Biochemist: How does a small helical protein grip a surface crowded with positive charges, with a few aromatic rings among them? That is the problem at this site on ribonuclease 4 from Pongo abelii.

The target sequence is: QDGMYQRFLRQHVHPEETGGNDRYCNLMMQRRKMTLYHCKRFNTFIHEDIWNIRSICSTTNIQCKNGKTNCHEGVVKVTDCRDTGSSRAPNCRYRAMASTRRVVIACEGNPQVPVHFDG

The starting minibinder is: SEEDAREENRKRRRLERYVRRRARRLRRRGATPEERAEQERLERRLVYVDEQFNELLDSLTDAELEEFGR

Backbone model:
């Protein structure tokens, strides 16, 4: 559980950014260790402070893609990073899309913390 | 395990090659709306397979990951 929360923070949380571009995606995907042996094809960074993200865990339970019901939705600022398909690890190239959109996260524990980004 | 990650990586690479070849073919000759929709579905499937592979990589110890990278 704690390991999954730390992984969520590493892969998905960057409150200091307000909207990333392609260069942001290239740097952050590498910095957060998602390009070492393979270019992760898609990853979302959430640009909200951690308290705002954790507050999503207090909303109504909804169904996750895997059928569990510990998912929750919220509207947050994000940068979505998608692999362009023309590069190989570790020198991955990404296209960014910054937006404010609905996301779905899975939460576990007491106190509840995010453990998985569902969409 | 490292073996599971290698197997999932083989599946991912096979799907990726197919999806990329199809995309190039469709760009050269053009795509119908139906062909474009199928390409989008295939790309979503590739994202899912990629997620499964990355979960397996995240489960490896540092030693296993280093061995995988050789």
């Amino acid at each position: 559980q704690d390991g999954m929360y730390q992984r969520f923070l590493r892969q998905h949380v960057h409150p200091e950014e307000t909207g990333g571009n392609d260069r942001y995606c290239n740097l952050m995907m590498q910095r957060r260790k998602m390009t070492l042996y393979h270019c992760k094809r898609f990853n979302t960074f959430i640009h909200e402070d951690i308290w705002n993200i954790r507050s999503i865990c207090s909303t109504t339970n909804i169904q996750c893609k895997n059928g569990k019901t510990n998912c929750h939705e919220g509207v947050v600022k994000v940068t979505d990073c998608r692999d362009t398909g023309s590069s190989r690890a570790p020198n991955c190239r990404y296209r960014a899309m910054a937006s404010t959109r609905r996301v779905v996260i899975a939460c576990e524990g007491n106190p509840q913390v995010p453990v998985h980004f569902d969409g | 395990s490292e073996e599971d990650a290698r197997e999932e990586n083989r599946k991912r690479r096979r799907l990726e090659r197919y999806v990329r070849r199809r995309a190039r073919r469709l760009r050269r000759r053009g795509a119908t709306p139906e062909e474009r929709a199928e390409q989008e579905r295939l790309e979503r499937r590739l994202v899912y397979v990629d997620e499964q592979f990355n979960e397996l990589l995240d489960s490896l110890t540092d030693a296993e990951l280093e061995e995988f990278g050789r």

Structural biologist: Every structure and every shift in binding here comes from computation, not measurement. At the start, the binder's first helix sets Arg12 against target His38, and Glu16 and Arg20 near target Arg41. Its second helix runs past target Arg41, Lys40 and His38 to Arg7, Arg10 and Gln11, and its third meets target Tyr37.

Biochemist: What does D50Y do?

Structural biologist: It is predicted to be harmless, but brings no gain. Binder Asp50, on the second helix, hydrogen-bonds to target His38 and the Arg41 backbone and rests against Lys40 and Arg41. The tyrosine makes no lasting contact and the binder sits differently, so this doesn't show that a ring fits the original arrangement. The starting design remains the current lead.

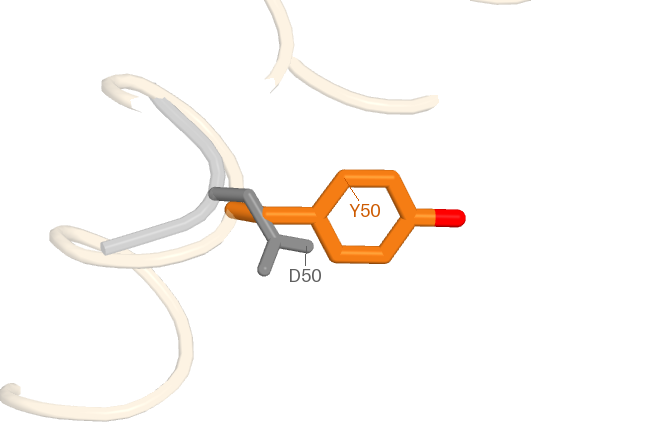
D50Y, with the old binder overlaid on the new pose, the old side chain gray and the new one orange; target residues, blue in close-ups, are too distant to appear here. Only one of the repeated predictions is pictured each time, with dashes for its possible hydrogen bonds; some don't hold up in repeat predictions, and the text doesn't count them.

Biochemist: And L46D/D50N?

Structural biologist: That mutant slightly underperforms in silico. Binder Leu46 and Asp50 both lie against target Arg41, so losing a nonpolar surface or moving the negative charge could be responsible. No reliable pose emerges, and I can't separate the two mutations.

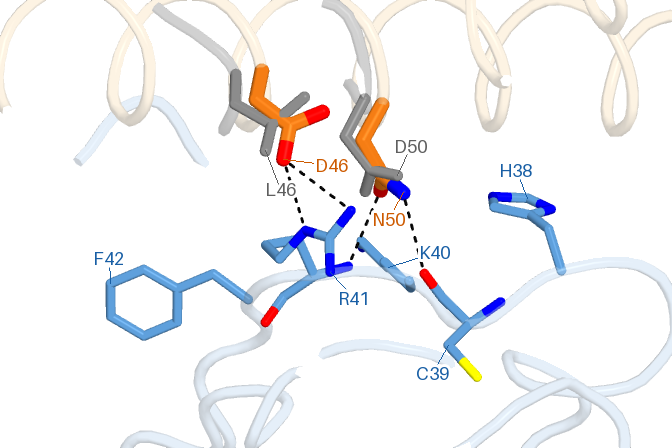
L46D/D50N beside target residues His38 through Phe42.

Biochemist: What about two aromatics, E16W/D50F?

Structural biologist: The pair is predicted to impair binding. It removes binder Glu16's salt bridge to target Arg41 along with Asp50's hydrogen bonds. Stripping both acids from around that arginine is a plausible cause, though where the rings end up is uncertain.

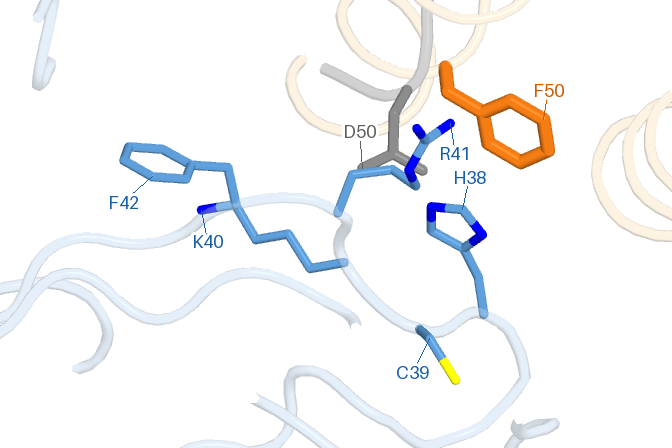
The D50F mutation, with target His38, Lys40, Arg41 and Phe42.

Biochemist: D58N keeps the shape and drops the charge. How does it fare?

Structural biologist: It is slightly less likely to bind, by the model. Binder Asp58, late in the second helix, forms salt bridges with target Arg7 and Arg10 and a hydrogen bond with Gln11. An amide can hydrogen-bond but cannot pair charges, which may be the cost; the mutant's placement is too unsure to confirm it.

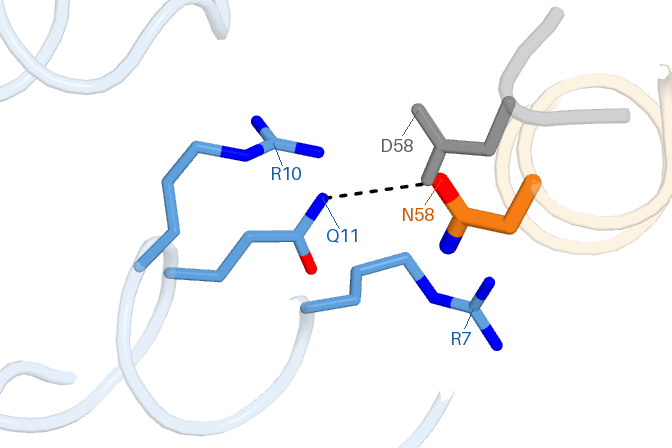
D58N with target Arg7, Arg10 and Gln11.

Biochemist: What happens with V47I?

Structural biologist: It is predicted to improve binding. Binder Val47, on the second helix, only grazes target Phe42, whereas isoleucine settles against the ring. The extra carbon probably fills a gap and buries more nonpolar surface. This mutant becomes the current lead.

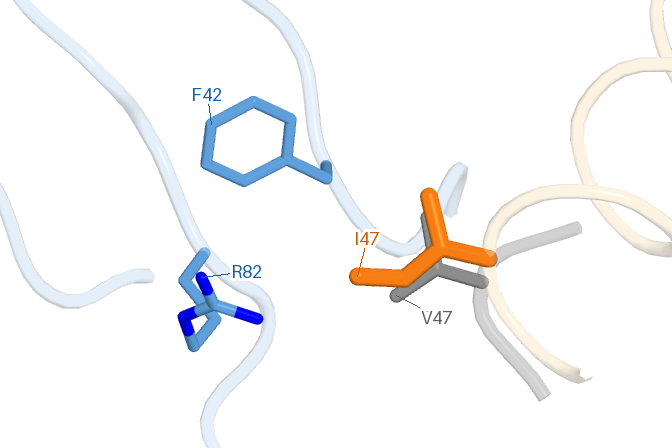
V47I with target Phe42 and Arg82.

Biochemist: And E55L on that background?

Structural biologist: Predicted binding is essentially unchanged, so the current lead stands. Binder Glu55 merely brushes target Arg7 and His116, and leucine finds no consistent partner, so there seems little to lose. Elsewhere, binder Arg20 comes near the like-charged target Arg88.

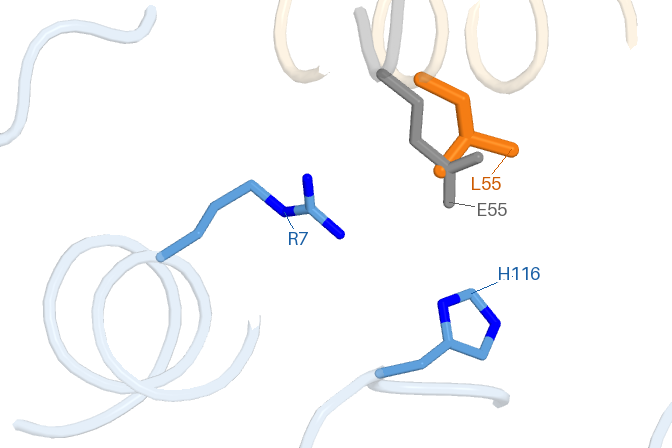
E55L with target Arg7 and His116.

Biochemist: What does L65V do in the third helix?

Structural biologist: It is predicted to be harmful. Binder Leu65 leans on target Tyr37, while the shorter valine hardly reaches Tyr37 or Arg7. Binder Asp58 also loses its salt bridge to target Arg10. Binder Arg20 gains a hydrogen bond to the target's Ser87 backbone, but it and Arg24 now approach target Arg88. Leucine's reach may help seat the whole binder.

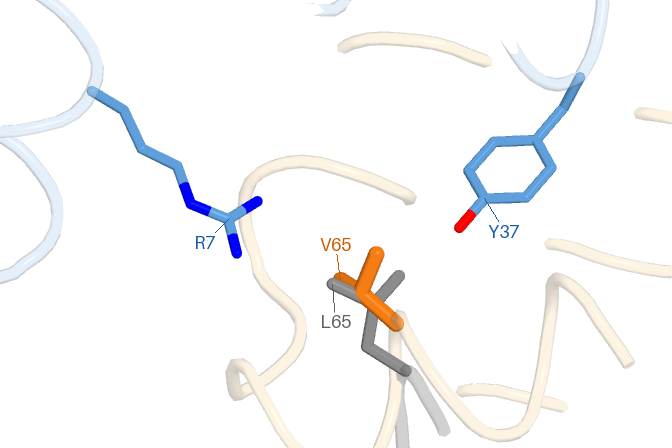
L65V with target Arg7 and Tyr37, the old binder overlaid on the new pose.

Biochemist: How about E16Y?

Structural biologist: It is far less likely to bind, by the model. Binder Glu16's salt bridge with target Arg41 is forfeited, and no dependable pose results. As with the earlier mutant containing Trp16, I infer that a ring is a poor substitute for this carboxylate.

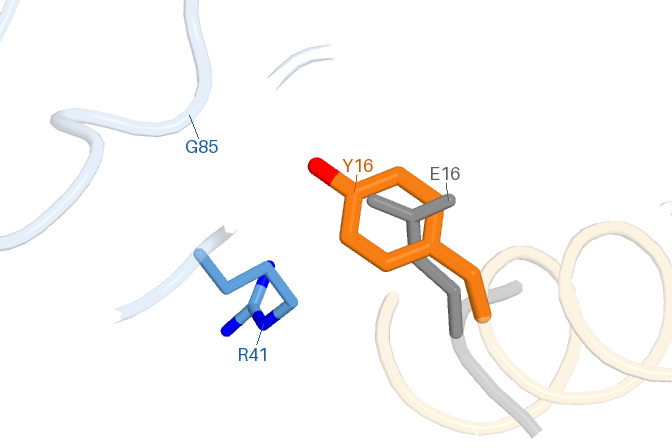
E16Y with target Arg41 and Gly85.

Biochemist: And F53N?

Structural biologist: This mutation is predicted to impair binding severely. Binder Phe53, on the second helix, lies against target His38. A small polar amide presumably cannot replace that broad ring surface, although the mutant's own contacts are unresolved.

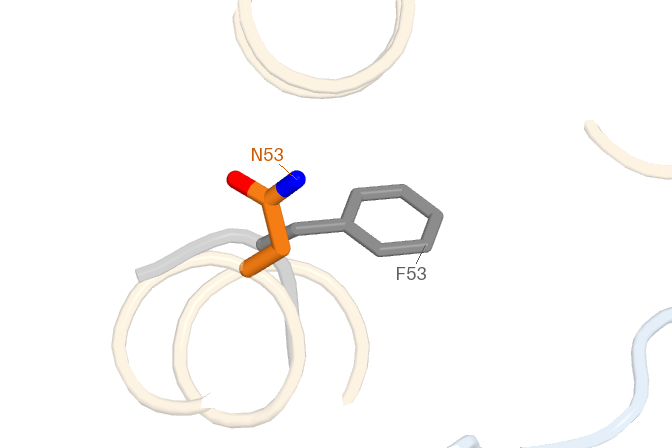
F53N, the old binder overlaid on the new pose, with no target residue near enough to show.

Biochemist: What comes of the charge reversal R44E?

Structural biologist: It outperforms the current lead in silico and takes its place, with Ile47 retained. Contacts don't explain this, since neither residue at binder position 44 touches the target consistently. A more negative binder may simply suit this positive surface.

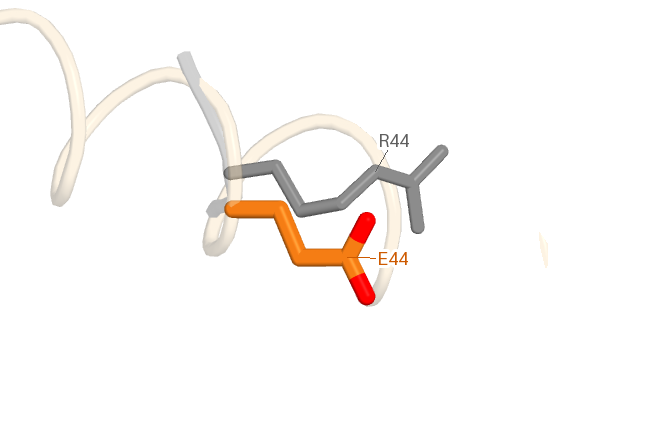
R44E, with no target residue near enough to show.

Biochemist: What about D50Y/E51L?

Structural biologist: Together they are predicted to be very harmful. Binder Asp50 gives up its hydrogen bonds to target His38 and Arg41, Glu51 has no regular contact to lose, and the mutant can't be placed reliably. D50Y alone is neutral in the starting design, so the cause could be E51L, the combined loss of charge or the changed background.

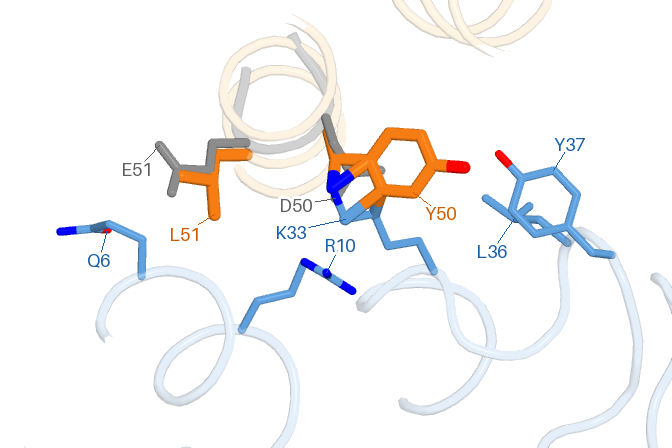
D50Y/E51L with target Gln6, Arg10, Lys33, Leu36 and Tyr37, the old binder overlaid on the new pose.

Biochemist: And R12N/E55D?

Structural biologist: This mutant is more likely to bind, by the model. Binder Asn12 loses the contact Arg12 makes with target His38, but Asp55 forms a salt bridge with target Arg7, which Glu55 only skims. Binder Glu16 also nestles against target Arg41. The shorter acid may position its charge better, and removing an arginine may ease repulsion, but neither mutation is tested alone. Both join the current lead.

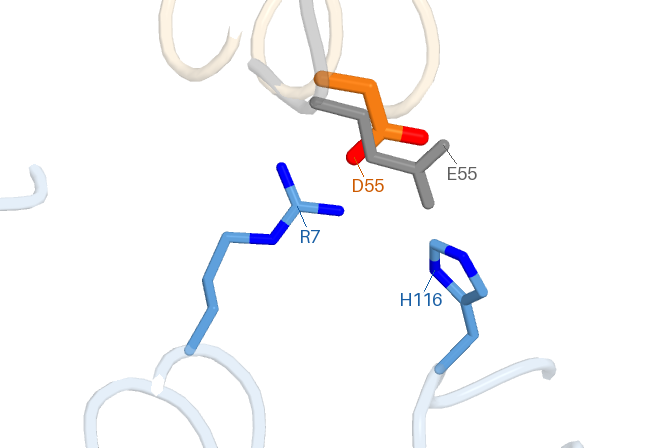
The E55D mutation, with target Arg7 and His116.

Biochemist: How does I47A compare?

Structural biologist: It underperforms by a wide margin in silico. Alanine loses binder Ile47's hold on target Phe42. The binder's Asp55 bridge to target Arg7 and its Phe68 contact with target Tyr37 also disappear. New links, from binder Arg13 to target His38 and binder Arg20 to target Asp83, apparently don't compensate. Alanine, valine and isoleucine together suggest that reaching Phe42 matters.

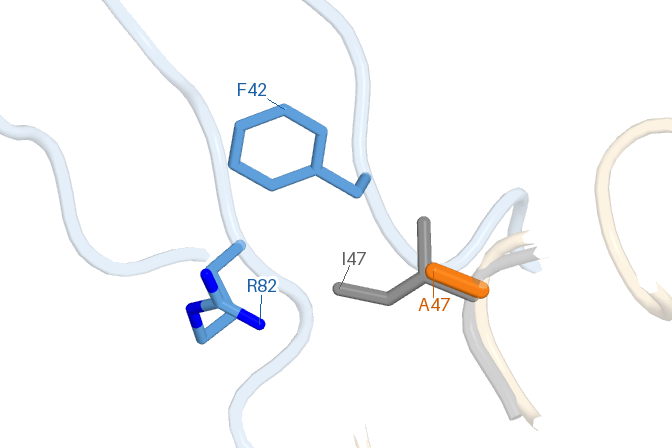
I47A with target Phe42 and Arg82.

Biochemist: What does F68W do?

Structural biologist: It is predicted to impair binding. Like binder Phe68, the tryptophan rests on target Tyr37, and it adds a hydrogen bond to that residue's backbone. However, binder Asp58 no longer packs against target Arg7. Perhaps the bulkier ring disturbs the neighbouring fit by more than the new bond is worth.

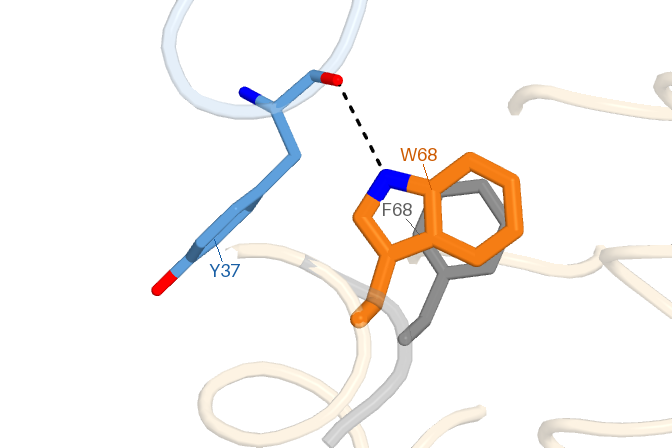
F68W with target Tyr37.

Biochemist: And N54D?

Structural biologist: By the model, it is much less likely to bind. Binder Asn54 sits against target Lys40, so an acid looks attractive, yet no trustworthy pose emerges and the contacts leave the result unexplained. One possibility is repulsion from the binder's nearby Asp50, Asp55 and Asp58.

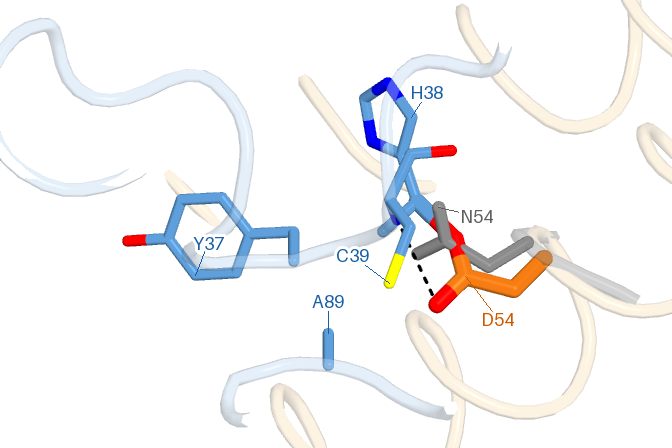
N54D with target Tyr37, His38, Cys39 and Ala89, the old binder overlaid on the new pose.

Biochemist: Which design comes out best overall?

Structural biologist: The one carrying R12N/R44E/V47I/E55D. It far outperforms the starting design in silico, and its interface is predicted with moderate confidence.

Its sequence is: SEEDAREENRKNRRLERYVRRRARRLRRRGATPEERAEQERLEERLIYVDEQFNDLLDSLTDAELEEFGR

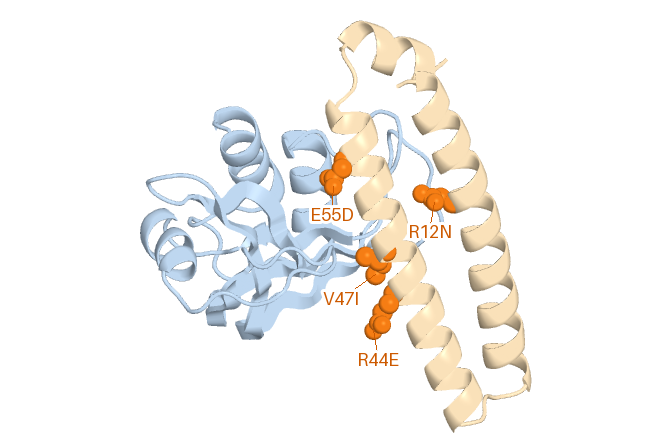
The final complex, with the target pale blue, the binder pale orange and side chains that differ from the start as orange spheres.

Biochemist: So what does this target want from a binder?

Structural biologist: The predictions favor well-placed acids supported by snug nonpolar contacts. Binder Glu16 and Asp50 pair with target Arg41, Asp55 with target Arg7, and Asp58 with target Arg7 and Arg10. For packing, they favor binder Ile47 on target Phe42, Phe53 on target His38, and Leu65 and Phe68 on target Tyr37, with Leu46 alongside target Arg41 and a neutral Asn54 against target Lys40.

They argue against smaller side chains at binder positions 47, 53 and 65, a larger ring at 68, or an aromatic at 16. Shedding positive charge outside the contacts, as at 44, appears helpful, but position 54 warns against adding an acid merely because a target lysine is near.